Scientist: The target is sporulation protein YabP from Brockia lithotrophica.

Target sequence: MVANAGHELALKGRKYLAVSGVVKVDRFDDEEFLVETGEGYLLIRGEGLTLRHLDVEVGDIAIEGRIDEMLYLEEGPGRERRGLFGKLFG

Starting binder sequence: SNRARRSMESHGRYAIKYLNKVADENLDEERAEKVKEGLKELEELEDLDEIIEVIDKIKEVLVEVDDERVKVGKNILELYKQAVKEEIEARAQ

A model of the two together, with the target as the first chain:
């Protein structure tokens, strides 16, 4: 057993996903959760997703529903204010 | 640019949907009525400071309710409040 001091995922039967080390929840709906973790942004996609547990002080969430994707994204969507990407998007 | 606004809108839609279900299934009649009244206000309001006030009012209705779905709902409202504050900051640029 690893002592949990950081970010972990526990996926059970593709129907229950527990996530620790959550810093912020950027978006959520029935098909998508986007969360910031200590290891980067995590995109969770599926169907019928609902929160079963949410503890903002501890940084724990649990999502129930059909889990289709779990994808870690590059950091830095908030990094671009000016510069090359700002030029492309206006 | 649009990131904070989209996040705020996502949090708001989810909070309203979630809390309507909580009011239907997990609250006594008096609390459910107060929560639904606040959720209707959230749907109509555009002033971000007023939205924060209504979020806090709804959370106050839920303070003493000992129910796991209600606890999640209160936390969703707190996340919505934080997203609104981030939009306020973004507009102040």
């Amino acid at each position: 057993m690893v002592a949990n001091a950081g970010h972990e995922l526990a996926l059970k039967g593709r129907k229950y996903l527990a996530v620790s080390g959550v810093v912020k929840v950027d978006r959520f709906d029935d098909e998508e959760f986007l969360v910031e973790t200590g290891e980067g942004y995590l995109l969770i996609r599926g169907e019928g997703l609902t929160l079963r547990h949410l503890d903002v002080e501890v940084g724990d969430i649990a999502i129930e529903g059909r889990i289709d994707e779990m994808l870690y994204l590059e950091e830095g969507p908030g990094r671009e204010r000016r510069g090359l990407f700002g030029k492309l998007f206006g | 640019s649009n990131r904070a606004r989209r996040s705020m809108e996502s949090h708001g839609r989810y909070a309203i949907k979630y809390l309507n279900k909580v009011a239907d299934e997990n609250l006594d009649e008096e609390r459910a009525e107060k929560v639904k009244e606040g959720l209707k206000e959230l749907e109509e309001l555009e002033d971000l400071d007023e939205i924060i006030e209504v979020i806090d009012k709804i959370k106050e209705v839920l303070v003493e309710v000992d129910d796991e779905r209600v606890k999640v709902g209160k936390n969703i409202l707190e996340l919505y409040k934080q997203a609104v504050k981030e939009e306020i900051e973004a507009r102040a640029q």

Colleague: All structures and binding outcomes here come from a prediction model, not from measurement.

Scientist: What does I76S/L79E do on the binder's fourth helix?

Colleague: It makes binding far less likely, by the model, and no reliable complex emerges. Ile76 originally rests on target Leu51, and Leu79 on target Phe28, Leu54 and Val56. Polar and charged side chains probably suit this greasy patch poorly, though their effects can't be separated.

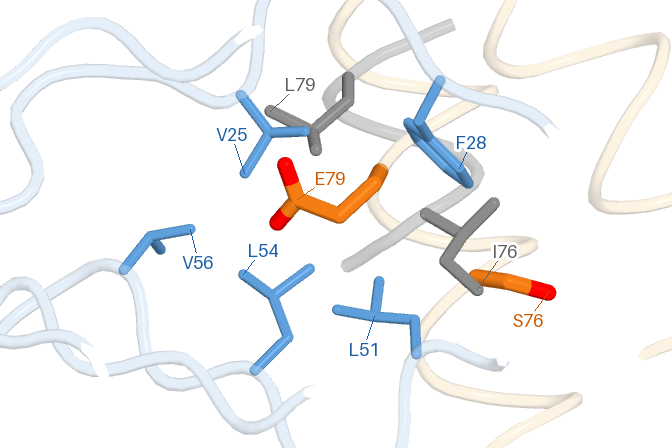
I76S/L79E near target Phe28, Leu51, Leu54 and Val56, with old side chains gray, new ones orange and target residues blue. Throughout, dashed lines are the polar contacts of just the one model drawn; only those that persist from model to model count as bonds in the text.

Scientist: And H11Y/Y14V, on the first helix?

Colleague: That design underperforms badly in silico, with no dependable placement. His11 and Tyr14 normally lie against target Phe28 and hydrogen-bond to the target backbone, at Val25 and Leu51 respectively. Valine's side chain cannot hydrogen-bond, and tyrosine is longer than histidine, so both anchors may be disturbed.

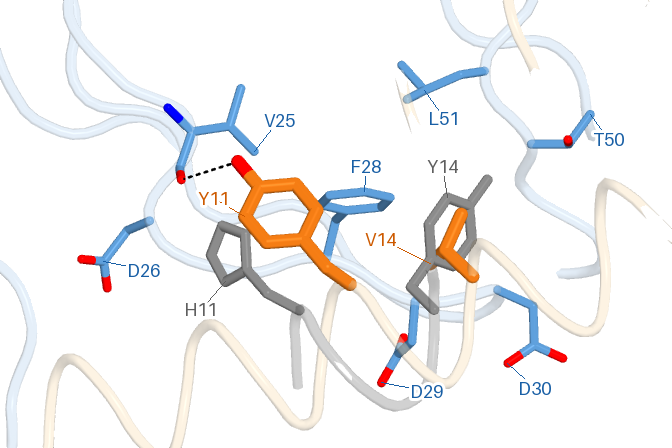
H11Y/Y14V beside target Val25, Phe28 and Leu51.

Scientist: How about Y14W/E86Q?

Colleague: Binding is much less likely, by the model, and the pose is uncertain. Tryptophan lacks the hydroxyl Tyr14 offers to target Leu51, while glutamine lacks the charge Glu86 pairs with target Lys24. Either loss could matter.

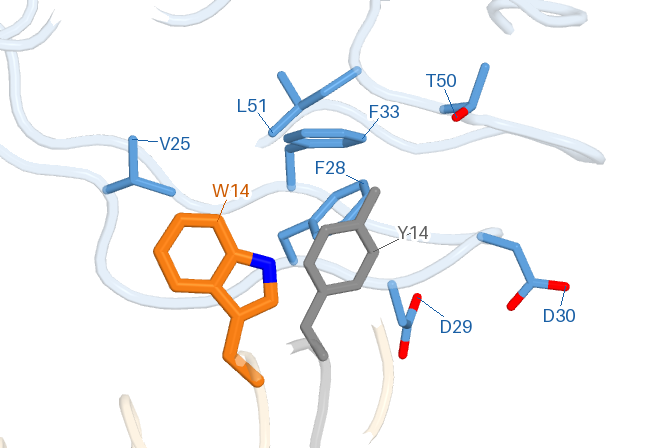
Y14W near target Phe28, Asp29 and Leu51.

Scientist: What happens with Q82R?

Colleague: It outperforms the starting binder in silico and becomes the best design so far. Gln82, on the fourth helix, has no lasting contact. Arginine reaches across target Val56 to form a salt bridge with target Glu57, so its length and charge both seem useful. Binder Arg3 also gains a salt bridge to target Asp26.

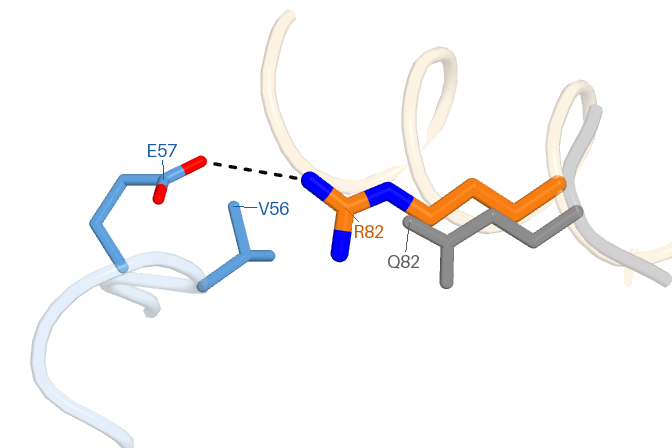
Q82R beside target Val56 and Glu57.

Scientist: With Arg82 in place, what about S7Y/H11W?

Colleague: The pair is less likely to bind, by the model. Tyr7 leans on target Lys24, giving up serine's hydrogen bond to the backbone of target Asp26. Trp11 still touches target Phe28 but loses histidine's bond to the Val25 backbone. Binder Arg3 and Leu79 shed contacts too. Larger rings apparently don't compensate for those bonds.

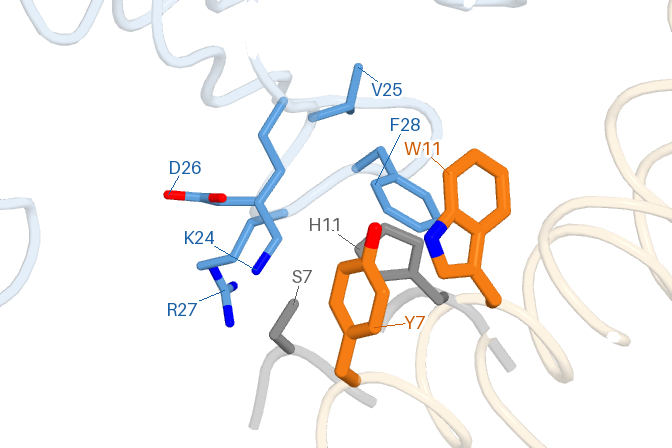
S7Y/H11W along target Lys24 through Phe28.

Scientist: And Y14V alone?

Colleague: In silico, it underperforms the best design so far. Tyr14 spans target Phe28, Asp29 and Leu51 and bonds to the Leu51 backbone, whereas valine reaches only Phe28. Binder Tyr18 also loses its bond to that backbone, although binder Asn75 gains contact with target Val56. Tyrosine's reach and hydroxyl probably both help.

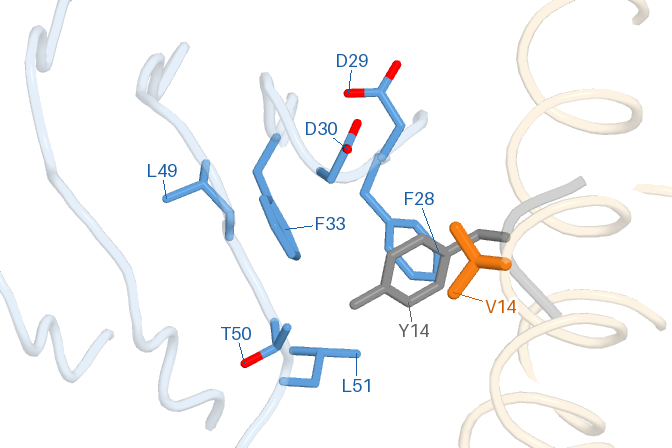
Y14V near target Phe28, Asp29 and Leu51.

Scientist: What does V72R give?

Colleague: A design far less likely to bind, by the model, with no trustworthy pose. Val72, on the fourth helix, sits against target Leu51 and His53. A long, charged side chain probably cannot fit where that compact hydrophobic one does.

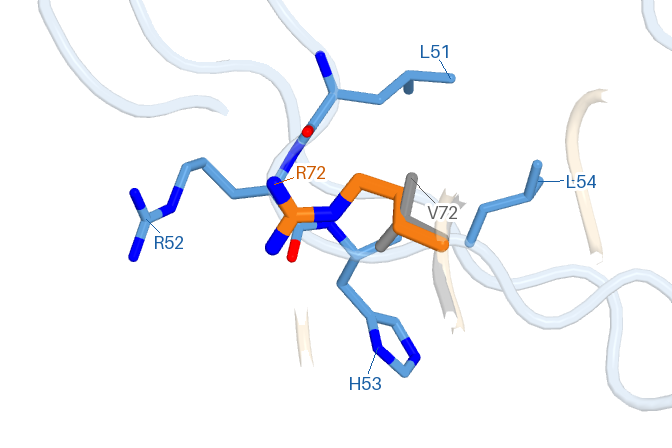
V72R, laid onto the earlier design's pose, beside target Leu51 through Leu54.

Scientist: One helical turn along, what about N75G?

Colleague: It outperforms in silico and is now the best design so far. Asn75 touches target Leu54 and bonds to its backbone, while glycine only grazes Leu54 and Val56. Binder Arg3 also loses its links to target Asp26 and Tyr41. The contacts don't explain the gain, though removing the side chain might let the helix settle more comfortably.

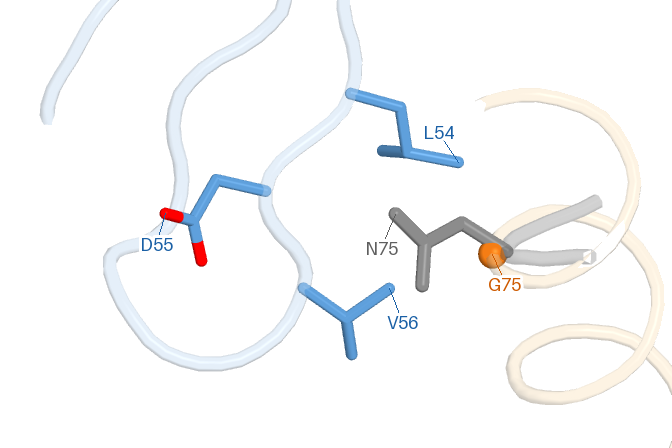
N75G next to target Leu54 and Val56.

Scientist: Carrying Gly75 forward, does K57A matter?

Colleague: The design is about as likely to bind, by the model, so Lys57 stays. Neither lysine nor alanine at this third-helix position makes sustained contact with the target.

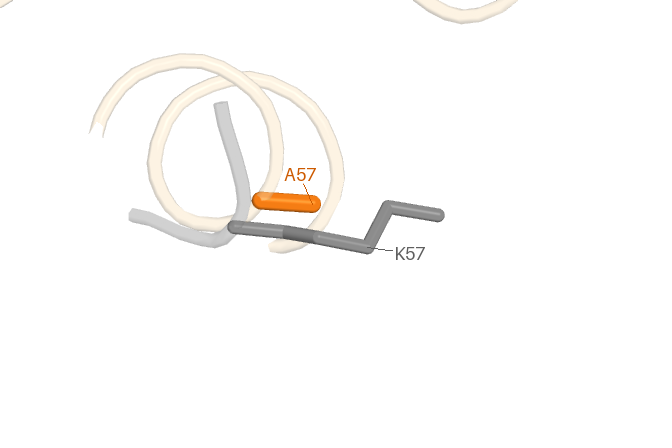
K57A, with no target residue close enough to draw.

Scientist: And A92K, near the binder's C-terminus?

Colleague: It performs about the same in silico and isn't kept. Neither residue engages the target, so the added charge presumably has no partner.

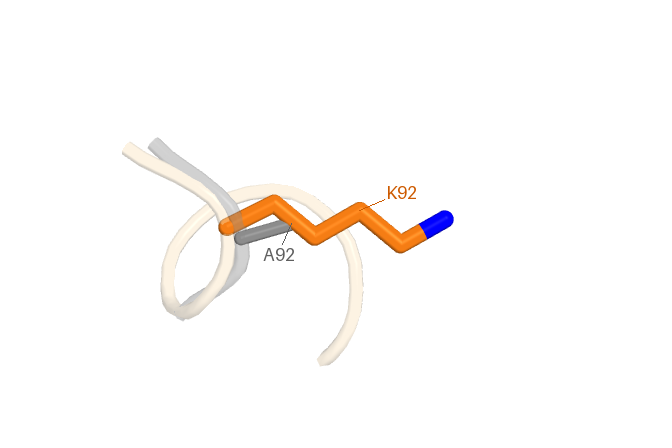
A92K, with the old binder laid onto the new pose and no target residue close enough to draw.

Scientist: How does H11Y/L79V fare?

Colleague: It underperforms by a wide margin in silico. Tyr11 keeps histidine's contacts and adds a bond to the backbone of target Asp26. Val79, however, touches only target Phe28, where leucine reaches Val25, Leu54 and Val56. Valine may be too short, but tyrosine could share the blame despite its extra bond.

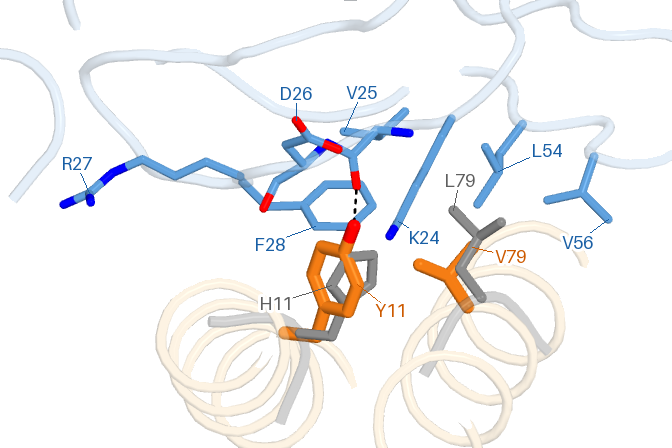
H11Y/L79V near target Val25, Asp26, Phe28, Leu54 and Val56.

Scientist: What about N2T/L79M?

Colleague: This one is more likely to bind, by the model, and both replacements enter the best design so far. Met79 keeps target Val25 and Leu54 and trades Val56 for Phe28, perhaps because its flexible hydrophobic chain adapts to the patch. Binder position 2, in a loop, has no lasting contact either way. Methionine is the likelier cause, but it isn't tested alone.

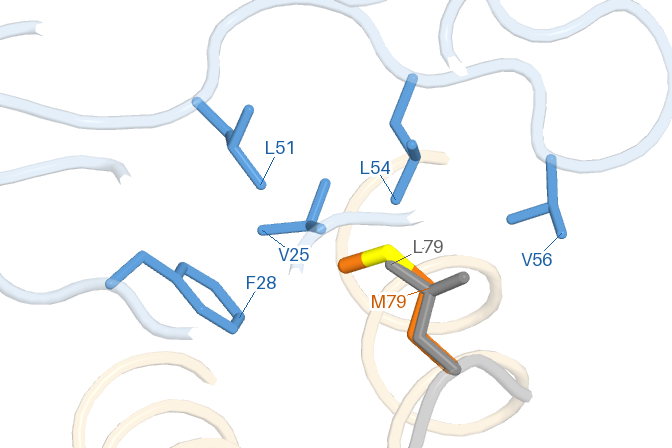
L79M among target Val25, Phe28, Leu54 and Val56.

Scientist: From there, what does S7D/R69D do?

Colleague: It underperforms in silico. Asp69, on the fourth helix, turns a like-charge pairing with target Arg52 into a salt bridge, and binder Arg3 gains one with target Glu36. Asp7 pairs with target Lys24, but loses serine's backbone bond and sits near the negative target Asp26. Those costs may outweigh the new bridges.

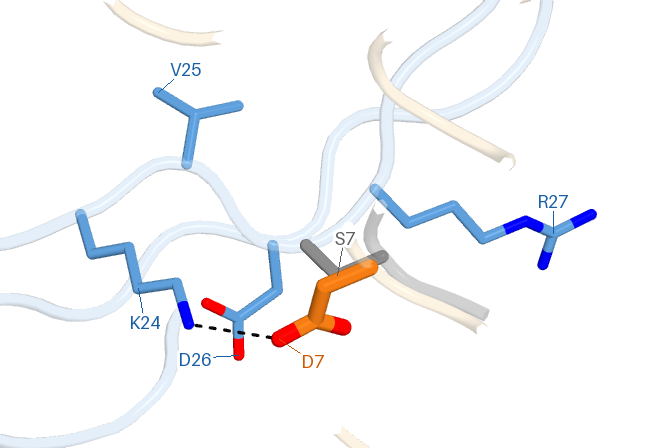
S7D beside target Lys24 and Asp26.

Scientist: And S7K/H11V?

Colleague: By the model, it is far less likely to bind, and its position on the target is unresolved. The replacements remove the side chains that bond to the backbone of target Asp26 and Val25, plausibly releasing the first helix from that strand.

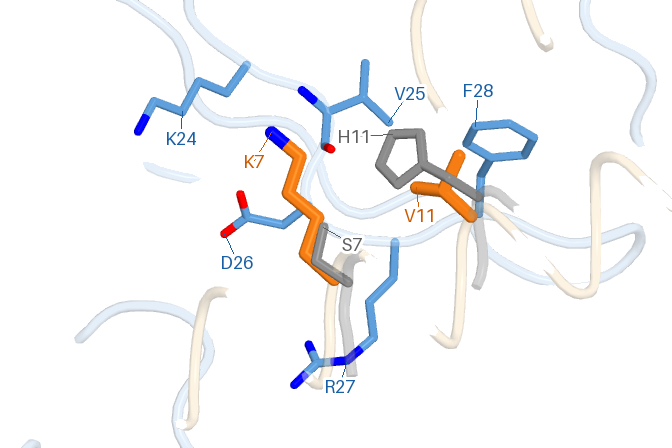
S7K/H11V along target Lys24 through Phe28.

Scientist: What is the result of G75R?

Colleague: It underperforms severely in silico, yielding no credible complex. Gly75 lies just off target Leu54 and Val56. Since glycine also beats asparagine here, there is probably too little room for arginine.

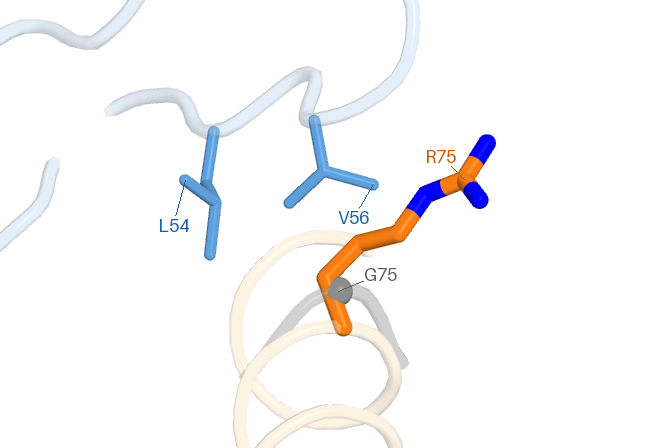
G75R facing target Leu54 and Val56.

Scientist: How does K17Y/R69L compare?

Colleague: Binding is less likely, by the model. Leu69 rests against target Arg52 without the charge repulsion, but Tyr17, on the first helix, merely brushes target Asp30, where lysine makes a salt bridge. Losing that bridge is a plausible cause, though it isn't isolated.

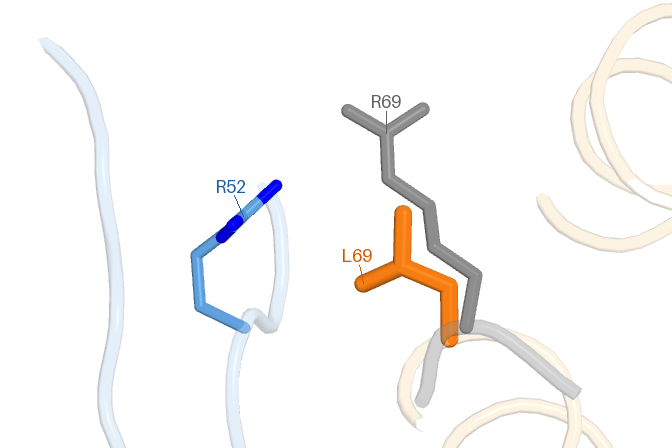
R69L beside target Arg52.

Scientist: And K17L/G75D?

Colleague: That design heavily underperforms in silico. Leu17 has no hold on target Asp30, Asp75 presses a charge against the hydrophobic target Leu54, and binder Val72 loses touch with target His53. The missing bridge and crowding at position 75 may both contribute.

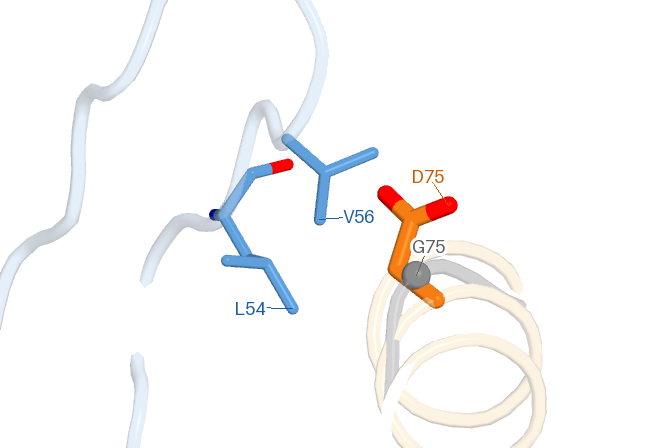
G75D near target Leu54 and Val56.

Scientist: What about R6S/R69D?

Colleague: It comes out roughly level in silico and isn't adopted. Ser6, on the first helix, hydrogen-bonds to target Arg27, where arginine has no stable contact. Asp69 removes the repulsion with target Arg52 but forms no bridge this time. That repulsion may cost little, and the result points toward Asp7 as the trouble in S7D/R69D.

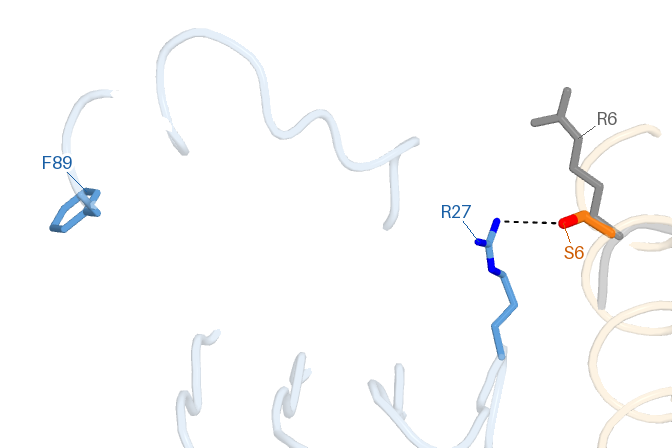
R6S near target Arg27 and Phe89.

Scientist: What does S7Y do by itself?

Colleague: It leaves the design much less likely to bind, by the model. Tyrosine lies on target Lys24 and Asp26 without serine's backbone bond. Binder Ser10 also loses its contact with target Arg27 and its bond to the Phe28 backbone, while binder Arg69 comes against target Arg52. The bulky ring probably displaces the neighboring turn of the helix.

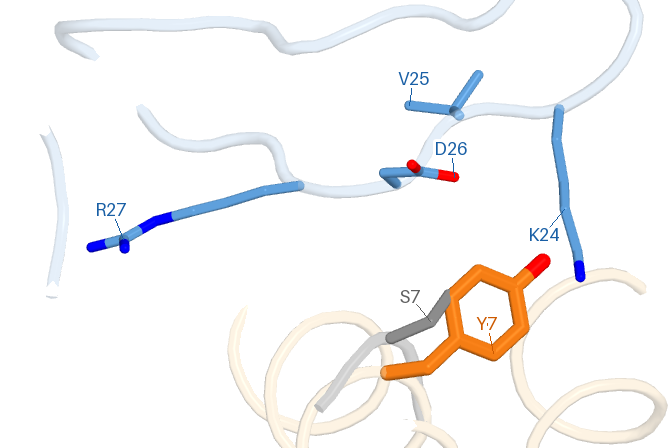
S7Y beside target Lys24 through Arg27.

Scientist: Which design is best overall?

Colleague: The one carrying N2T/N75G/L79M/Q82R. It far outperforms the starting binder in silico, and its interface is predicted with confidence.

Final sequence: STRARRSMESHGRYAIKYLNKVADENLDEERAEKVKEGLKELEELEDLDEIIEVIDKIKEVLVEVDDERVKVGKGILEMYKRAVKEEIEARAQ

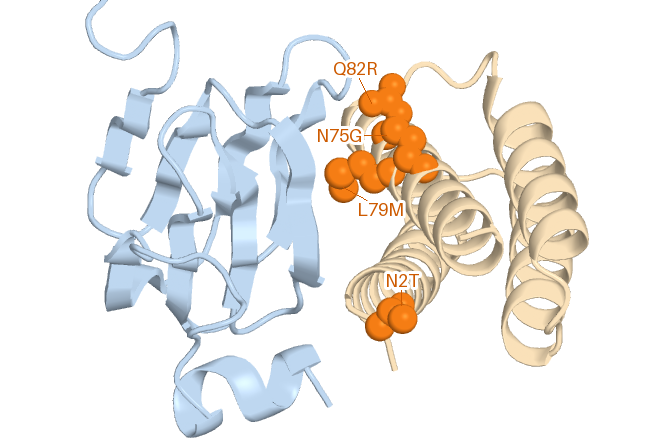
The final complex, with the target pale blue, the binder pale orange and side chains that differ from the start as orange spheres.

Scientist: So what does this target want from a binder?

Colleague: The predictions favor a first helix whose side chains hydrogen-bond to the target backbone: Ser7 to Asp26, Ser10 to Phe28, His11 to Val25 and Tyr14 to Leu51. Position 7 seems to need a small polar residue and position 14 tyrosine's reach. Histidine looks safest at 11, though it is only ever replaced alongside another residue.

On the fourth helix, they favor hydrophobic side chains: compact Val72 against target Leu51 and His53, Ile76 against Leu51, and the longer Met79 across Val25, Phe28 and Leu54, with glycine leaving room at 75. Around this core, binder Lys17, Arg82 and Glu86 pair with target Asp30, Glu57 and Lys24, with Arg82 the best supported.

The predictions argue against bulk or charge at binder positions 7 and 75, charge in the hydrophobic patch, and shortening residues 14 or 79. An added contact also seems a poor trade when it costs one of the first helix's bonds to the target backbone.